# An Antibody Fv against a Bacterial DUF1934 Family Protein

A lysine on one strand of the target gives this site its character. In the starting complex, two aspartates of the antibody heavy chain form salt bridges with it, and a tyrosine hydrogen-bonds to it. The target is a DUF1934 family protein from a Bacilli bacterium, and the binder is an antibody Fv with a heavy chain (HC) and a light chain (LC). Every structure and every binding outcome here is computed by a predictive model; none is measured in the laboratory.

Target: MSLSIEIKFKMIISHDTQKMEIDFIETGSKYHKNNKTYLKFKEPIIDTNEYNDLTLICSNDAITIIRNGKMRMHQHFYLHEFTTGYYTNEYITTEIKTYTNEYQFTNDFLYLDYDLYIEENKIGRYQMEVRIKGVDYEQGIPITSED

Starting Fv: VH: EVQLVQSGPELKKPGASVKVSCKASGYNVRGDYLNWVRQAPGQGLEWMGWIDMGDGDTTYADDFKGRFVFSLDTSVSTAYLQISSLKAEDTAVYYCERAYGIDNWGQGTLVTVSS VL: DIQVTQSPSSLSASVGDRVTITCITSTDISSWLNWYQQKPGKVPKLLISGATFLQPGVPSRFSGSGSGTDFTLTISSLQPEDVATYYCLQENPEGGTFGQGTKVEIK

Computed backbone of the complex, before any changes:
Amino acid sequence: MSLSIEIKFKMIISHDTQKMEIDFIETGSKYHKNNKTYLKFKEPIIDTNEYNDLTLICSNDAITIIRNGKMRMHQHFYLHEFTTGYYTNEYITTEIKTYTNEYQFTNDFLYLDYDLYIEENKIGRYQMEVRIKGVDYEQGIPITSED
Amino acid sequence: EVQLVQSGPELKKPGASVKVSCKASGYNVRGDYLNWVRQAPGQGLEWMGWIDMGDGDTTYADDFKGRFVFSLDTSVSTAYLQISSLKAEDTAVYYCERAYGIDNWGQGTLVTVSS
Amino acid sequence: DIQVTQSPSSLSASVGDRVTITCITSTDISSWLNWYQQKPGKVPKLLISGATFLQPGVPSRFSGSGSGTDFTLTISSLQPEDVATYYCLQENPEGGTFGQGTKVEIK
Repeated sequence: MSLSIEIKFKMIISHDTQKMEIDFIETGSKYHKNNKTYLKFKEPIIDTNEYNDLTLICSNDAITIIRNGKMRMHQHFYLHEFTTGYYTNEYITTEIKTYTNEYQFTNDFLYLDYDLYIEENKIGRYQMEVRIKGVDYEQGIPITSED
Repeated sequence: EVQLVQSGPELKKPGASVKVSCKASGYNVRGDYLNWVRQAPGQGLEWMGWIDMGDGDTTYADDFKGRFVFSLDTSVSTAYLQISSLKAEDTAVYYCERAYGIDNWGQGTLVTVSS
Repeated sequence: DIQVTQSPSSLSASVGDRVTITCITSTDISSWLNWYQQKPGKVPKLLISGATFLQPGVPSRFSGSGSGTDFTLTISSLQPEDVATYYCLQENPEGGTFGQGTKVEIK
């Protein structure tokens, strides 16, 4: 059983001396299954009325991010490791590589800091922050997953 | 280069057990999800469940909770499907395939259960 | 488990015809739906991922559309090599579900 949530998302992207900041607030869903927490929400695409669909699969020391929309992306993150994922759009599929500098996950907060590489070239450093707030209660009793 | 290689066909009697393997190679399996899919003769595809190739975490479809057990040996990047108390209705081809829209399938393993 | 209703169960059409196959899910799955083609005796082949994303090497006469609960696979001009059974698969964290399949034949 999923719980409706509010997501406050922030990403700082650093490339050389340039920084870009992306932030948004959206509603989504959260549920816990086995020892993992699943966060599902929409990511707005800048200058359009379109969205990517995101699924974040979070455990103590690992996170997987799956993005589907104008492109598809699979990213796997293990703390202090290089990992391989992929990016696909209508023209190409390419391998991407990430090194995870920091990962923190609690019930209401997720932080992920990683370096992104394509073909051995560092593309940038990404610092992602997700704050999570539950928004649905039934009659003053918190909604729990699984029941 | 990416390959999922499954174990060979099995002929079993009702009440026996079988263990099908699916060895992944040509990519880093950690964090990848692997589906198990059943197809009985002349029938459609059935999603049985999946396993996380990194930590062995499993999810089963409702109809496959019980006699069907997925497992993982990370040292050889191999997933397993074990079926206990085999019934004639378990006769099928069993596939492994990569989840979330990645087009890599094992070749299938025919399990035949007959008295 | 999320229910998936795929229709029609079979169809017969002429070469060059436009063919549509639909999958309707019991709950909103956003765009987490794939389409597969399976020819007799072969393993399934992924045609479209994420509802709309045509896979490399798949002919451009195939297209996918839909989001939420209603999804369509379209073959704009049916060819003899398209004789196969087609399946959708929804992939949500609760688990996946295949549609029942659609056999496509040439008249």

Residues are numbered sequentially along each chain, not by an antibody scheme. Each round is compared with the baseline, the best design so far.

## The starting interface

The lysine is target Lys36. HC Asp52 and Asp55, in CDR2, form its salt bridges, and HC Tyr33, in CDR1, hydrogen-bonds to it while packing on target Ile57. Nearby, HC Arg30 pairs with target Glu81. The light chain covers another patch: LC Trp32 packs across target Asp53, Thr55, Ile66 and Asn68, while LC Pro93 and Glu94 lie against target Tyr31.

## LC CDR1 and the tip of HC CDR3

The first round makes the substitution LC S30D. Ser30, in CDR1, lies near target Lys42 and Asp53 but has little contact with either. Taken on its own, S30D is predicted to disfavor binding, and the baseline stands. The new Asp30 packs against target Asp53, and neighboring LC Ser31 loses its hydrogen bond to that residue. Repulsion between two negative charges is the likely reason.

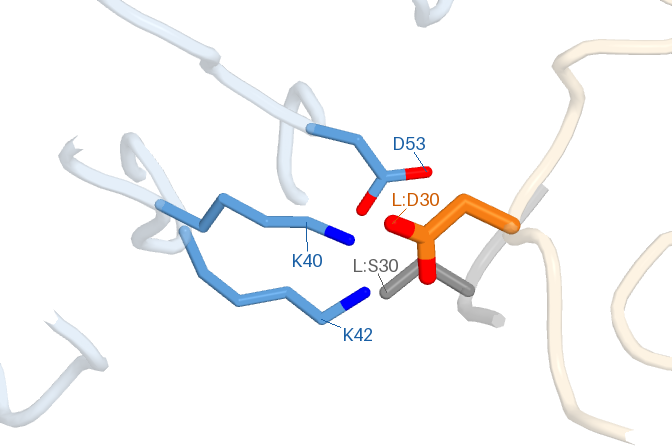
Close-up of LC S30D, with the old side chain in gray, the new one in orange and target Lys40, Lys42 and Asp53 in blue. Throughout, dashed lines are the polar contacts of just the one model drawn; the text follows the consensus of the predictions, so the two can differ.

The next round turns to HC CDR3 with G101N. Gly101 makes only slight contact with target Arg72. Versus the baseline, the G101N variant is probably the weaker binder, so it is not carried forward. Asn101 packs on Arg72, but the modelled pose shifts, and HC Tyr33 loses its hydrogen bond to target Lys36. A side chain where glycine had none may be too bulky here.

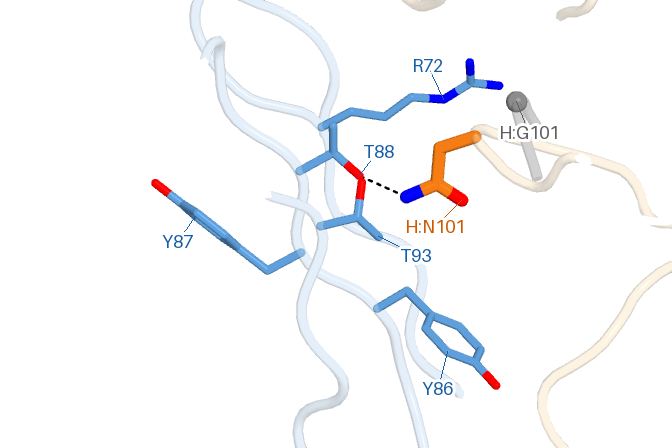
Close-up of HC G101N, with the old binder laid onto the new pose and target Arg72, Tyr86, Tyr87, Thr88 and Thr93 drawn.

## The heavy-chain loops

Round three is HC G31R. Gly31, in CDR1, uses its backbone to hydrogen-bond to target His76 and Tyr78. The predicted effect of G31R on binding is strongly unfavorable, and the baseline is kept. The model does not place Arg31 with confidence, so there are no new contacts to interpret. The size of arginine, set where glycine lies close to the target, is a plausible cause.

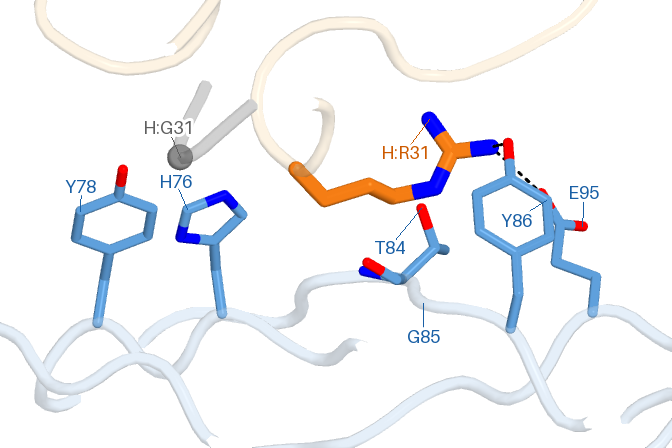
Close-up of HC G31R, with target His76, Tyr78, Thr84, Gly85, Tyr86 and Glu95 drawn.

Round four is HC I102Y, in CDR3. Ile102 has no steady contact with the target. Taken on its own, I102Y is expected to disfavor binding, and the baseline does not change. Tyr102 does find partners, hydrogen-bonding to target His74 and packing on target Tyr86. Elsewhere, however, LC Trp32 no longer packs on target Asp53, and LC Ser31 loses its hydrogen bond there. The larger side chain may gain its contacts at the light chain's expense.

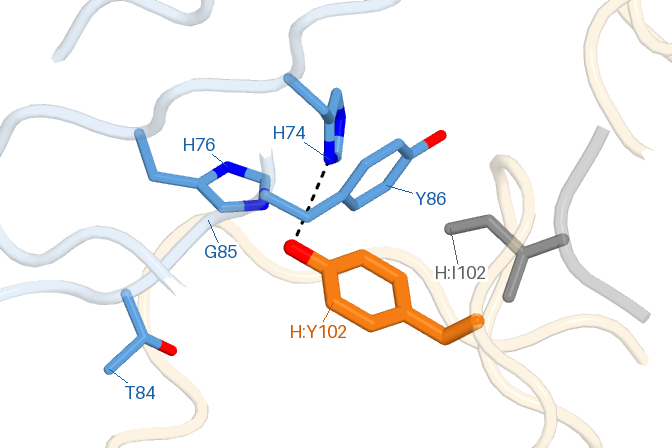
Close-up of HC I102Y, with target His74, His76, Thr84, Gly85 and Tyr86 drawn.

Round five is HC T58V, in CDR2. Thr58 hydrogen-bonds through its backbone to target Asn34. Versus the baseline, the T58V variant is probably the weaker binder, and it is set aside. Val58 keeps the same backbone bond, while LC Pro93 gives up its packing on target Tyr31 and Lys40. The contacts at position 58 itself do not explain the result.

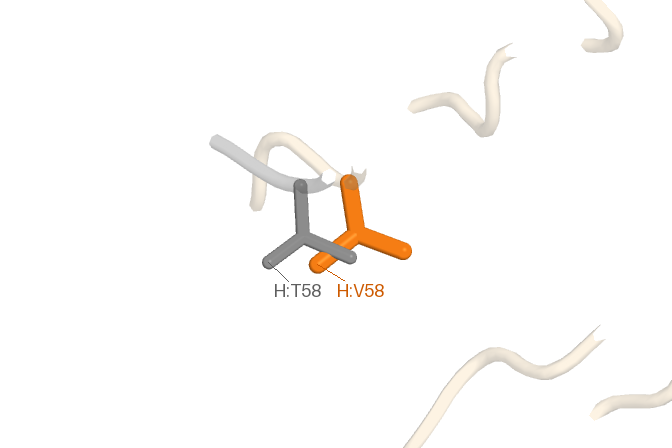
Close-up of HC T58V, where no target residue is close enough to be drawn.

## LC CDR2 and its neighbors

Round six is LC F53P, in CDR2. Phe53 packs on target Met71, Arg72, Thr88 and Asn89. The predicted effect of F53P on binding is favorable, and the variant becomes the new baseline. Pro53 packs on target Lys70 instead, and LC Pro56 now packs on target Thr88, Tyr91 and Ile92. The smaller residue may leave room for this neighbor to approach.

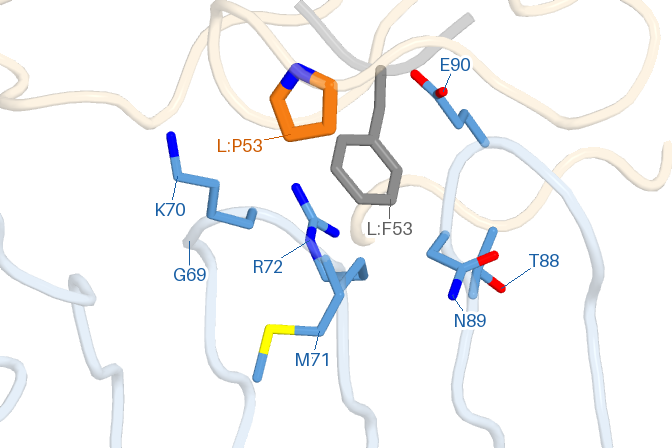
Close-up of LC F53P, with target Gly69, Lys70, Met71, Arg72, Thr88, Asn89 and Glu90 drawn.

Round seven returns to CDR1 with LC S30I. Ser30 still has only marginal contact with target Lys42 and Asp53. Taken on its own, S30I is predicted to disfavor binding by a wide margin, and the baseline stays. Ile30 packs on target Asp53 and Gly69, the pose shifts, and HC Tyr33 loses its contacts with target Lys36 and Ile57. A greasy side chain beside a charged aspartate is probably a poor match.

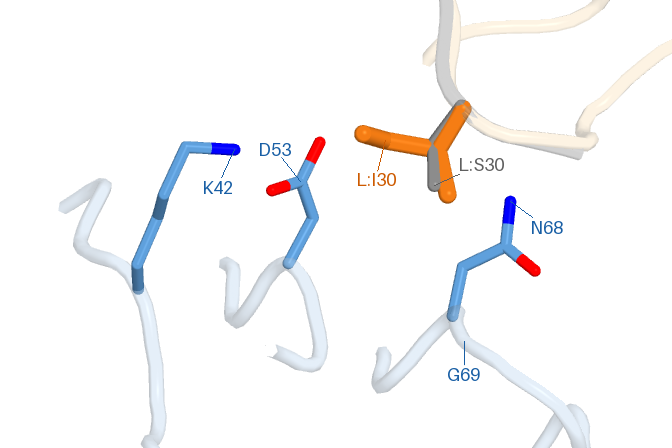
Close-up of LC S30I, with the old binder laid onto the new pose and target Lys42, Asp53, Asn68 and Gly69 drawn.

Round eight is LC G50Y, in CDR2. Gly50 lightly contacts target Asn68 and Arg72. Versus the baseline, the G50Y variant is probably much the weaker binder, and it goes no further. Tyr50 gains a good deal locally: it hydrogen-bonds to target Asp53 and to the backbone of target Asn68, and packs on Gly69 and Arg72. Yet the pose shifts, and HC Tyr100 loses its backbone hydrogen bond to target Arg72. The added bulk may displace the surrounding interface.

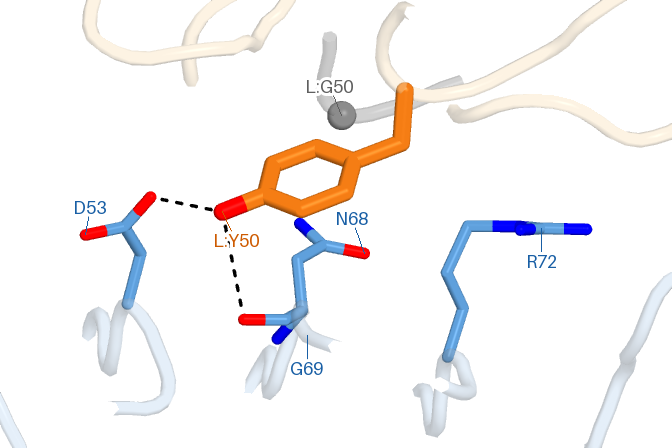
Close-up of LC G50Y, with target Asp53, Asn68, Gly69 and Arg72 drawn.

## HC CDR1

Round nine is HC Y33D. Tyr33 hydrogen-bonds to target Lys36 and packs on target Ile57. The predicted effect of Y33D on binding is favorable, and the variant becomes the baseline. Asp33 forms a salt bridge with Lys36 and hydrogen-bonds to target Tyr38. The pose shifts, and HC Asp55 gives up its own salt bridge with Lys36. Opposite charge facing the lysine is the likely advantage.

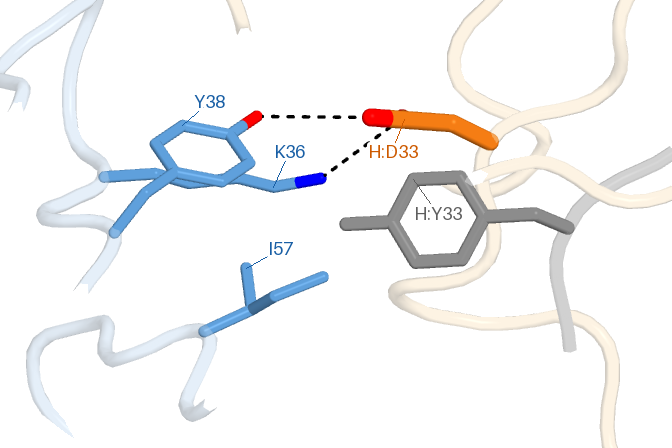
Close-up of HC Y33D, with target Lys36, Tyr38 and Ile57 drawn.

Round ten is HC G31T. In the current baseline, Gly31 lies near target Lys36, Thr64, His76 and Tyr78 but touches them only lightly. Taken on its own, G31T is predicted to disfavor binding strongly, and the baseline remains. Thr31 packs on target His76 and Thr83 and hydrogen-bonds to the backbone of target Thr84, but the whole pose is different. Even a modest side chain may be too large at this position.

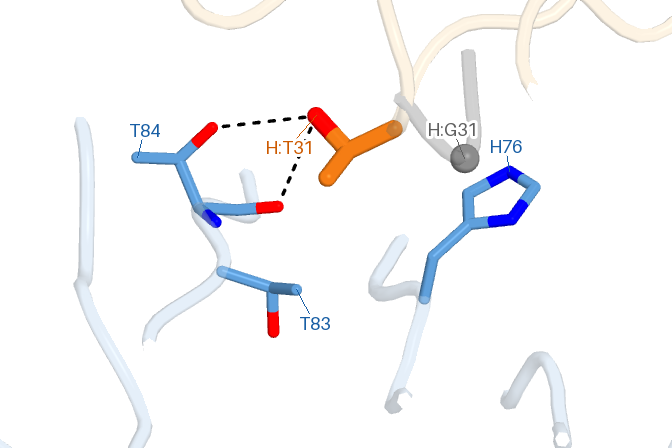
Close-up of HC G31T, with the old binder laid onto the new pose and target His76, Thr83 and Thr84 drawn.

## LC CDR3 and the CDR2 loops

Round eleven pairs LC P93Y with LC E94M, both in CDR3. Pro93 packs on target Tyr31, Lys33 and Tyr38, and Glu94 packs on Tyr31. Versus the baseline, the double variant is probably far the weaker binder, and it is dropped. Neither new side chain is placed with confidence. Replacing compact proline with a bulky ring and removing a negative charge could each contribute, and the pair cannot be separated.

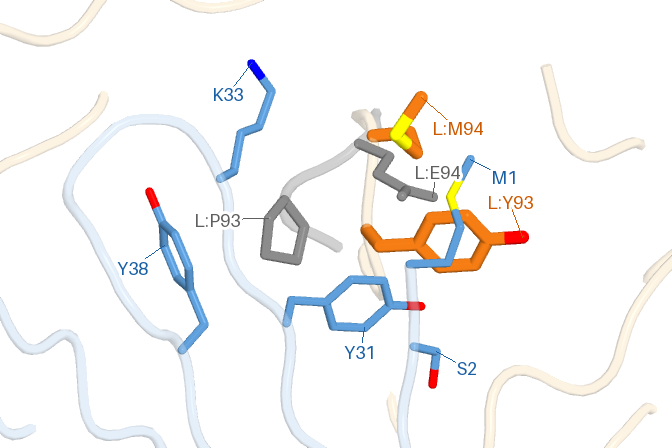
Close-up of LC P93Y and E94M, with the variant laid onto the earlier design's pose and target Met1, Ser2, Tyr31, Lys33 and Tyr38 drawn.

Round twelve pairs HC M53L with LC P53Y, one in each chain's CDR2. HC Met53 has no steady target contact; LC Pro53 now packs on target Tyr51, Asn52 and Asp53. The predicted effect of the pair on binding is strongly unfavorable, and the baseline holds. HC Leu53 also lacks a steady contact, while LC Tyr53 packs on target Arg72 and Thr88 in a different pose. The bulk of the tyrosine is a possible cause, though the two substitutions are not tested apart.

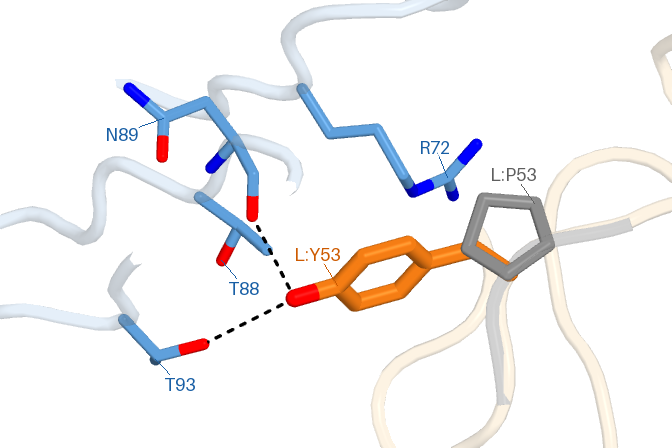
Close-up of LC P53Y, with the old binder laid onto the new pose and target Arg72, Thr88, Asn89 and Thr93 drawn.

## HC CDR3 and the light-chain loops

Round thirteen is HC G101L. Gly101 now hydrogen-bonds through its backbone to target Asn68. Taken on its own, G101L is predicted to disfavor binding by a wide margin, and the baseline is retained. Leu101 packs on target Arg72, Met73, Tyr86 and Thr88, but only in a different pose. As with asparagine here, added size is the likely problem.

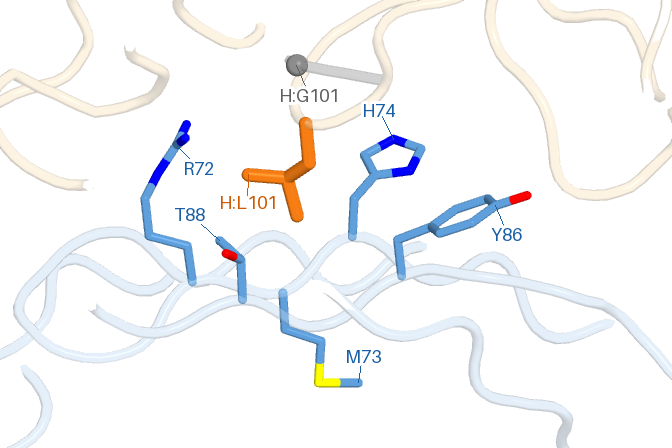
Close-up of HC G101L, with the old binder laid onto the new pose and target Arg72, Met73, His74, Tyr86 and Thr88 drawn.

Round fourteen pairs LC P53K with LC P93G. Pro53 packs on target Tyr51, Asn52 and Asp53, and Pro93 on target Tyr31, Lys33 and Tyr38. Versus the baseline, this variant is probably much the weaker binder, and it is not adopted. Neither replacement has a confident position. Glycine offers less surface for packing on the tyrosines, but the share owed to each substitution is unknown.

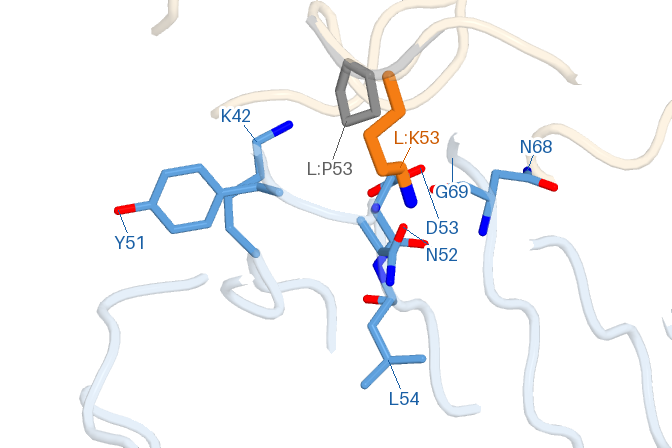
Close-up of LC P53K, with the variant laid onto the earlier design's pose and target Lys42, Tyr51, Asn52, Asp53, Leu54, Asn68 and Gly69 drawn.

Round fifteen pairs HC Y100F, in CDR3, with LC S31T, in CDR1. HC Tyr100 packs on target Tyr38 and Ile57, while LC Ser31 only grazes target Lys40 and Lys42. The predicted effect of the pair on binding is favorable, and the variant becomes the baseline. HC Phe100 keeps the same packing, and LC Trp32 now also packs on target Tyr38 and Thr55. Losing a polar hydroxyl may suit HC position 100 between greasy partners, but the gain cannot be assigned to either substitution.

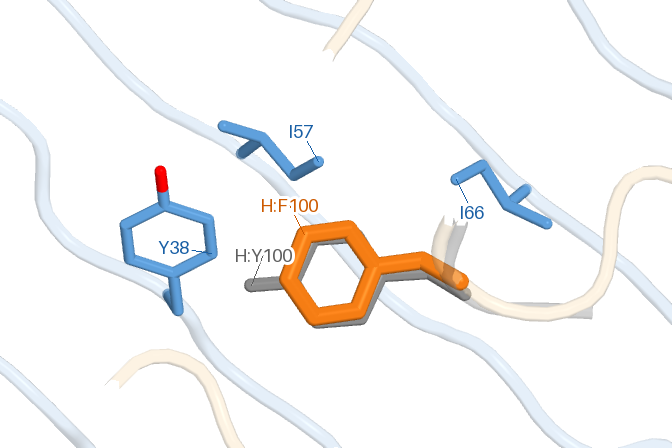
Close-up of HC Y100F, with target Tyr38, Ile57 and Ile66 drawn.

## The HC CDR1 contact with Lys36

Round sixteen is HC D33S. Asp33 holds its salt bridge with target Lys36 and its hydrogen bond to target Tyr38. Taken on its own, D33S is predicted to disfavor binding strongly, and the baseline stands. Ser33 has only faint contact with target His74. The pose shifts, and HC Asp55 recovers a salt bridge with Lys36, evidently without making up the deficit. Loss of the negative charge at position 33 is the likely reason.

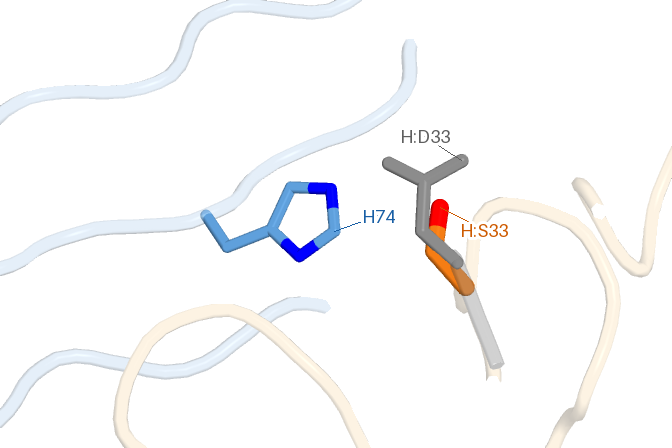
Close-up of HC D33S, with the old binder laid onto the new pose and target His74 drawn.

## The final complex

The best design is the round-fifteen variant, which carries HC Y33D and Y100F with LC F53P and S31T. It is predicted to bind far more strongly than the starting Fv.

Final Fv: VH: EVQLVQSGPELKKPGASVKVSCKASGYNVRGDDLNWVRQAPGQGLEWMGWIDMGDGDTTYADDFKGRFVFSLDTSVSTAYLQISSLKAEDTAVYYCERAFGIDNWGQGTLVTVSS VL: DIQVTQSPSSLSASVGDRVTITCITSTDISTWLNWYQQKPGKVPKLLISGATPLQPGVPSRFSGSGSGTDFTLTISSLQPEDVATYYCLQENPEGGTFGQGTKVEIK

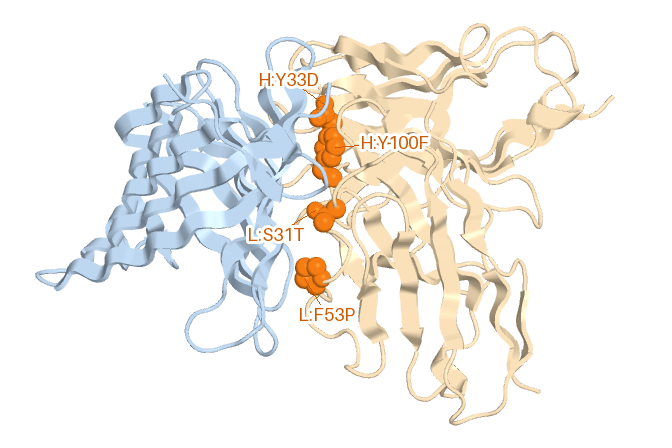
The whole final complex, with the target in pale blue, the binder in pale orange and the side chains that differ from the start as orange spheres.

## What this target wants from a binder

The predictions favor negative charge facing target Lys36. HC position 33 gives the clearest case: aspartate improves on tyrosine, and serine in its place costs a great deal. HC Asp52 also pairs with Lys36 in the final model, though it is never varied.

They favor glycine at HC positions 31 and 101, where every larger side chain tried is predicted to weaken binding, even when it gains contacts. LC Gly50 points the same way on a single test. LC position 30, near target Asp53, is best left as a small, neutral, polar serine: both aspartate and isoleucine fare worse.

Around the target's tyrosines, the favored side chains are compact or aromatic. Proline at LC position 53 improves on phenylalanine; tyrosine and lysine there accompany large predicted losses, but each comes with a second substitution. The same doubt covers LC Pro93, which packs on target Tyr31 and Tyr38, and HC Phe100, which packs on Tyr38 and Ile57. LC Trp32 spans Tyr31, Tyr38, Lys40 and Thr55 in the final model and is a sensible residue to keep, although no round tests it.

What the predictions advise against is bulk at the close-fitting glycines, and acidic or greasy side chains at LC position 30 beside Asp53. New contacts alone are a poor guide: several variants gain them while the rest of the interface shifts, and are still predicted to bind less well.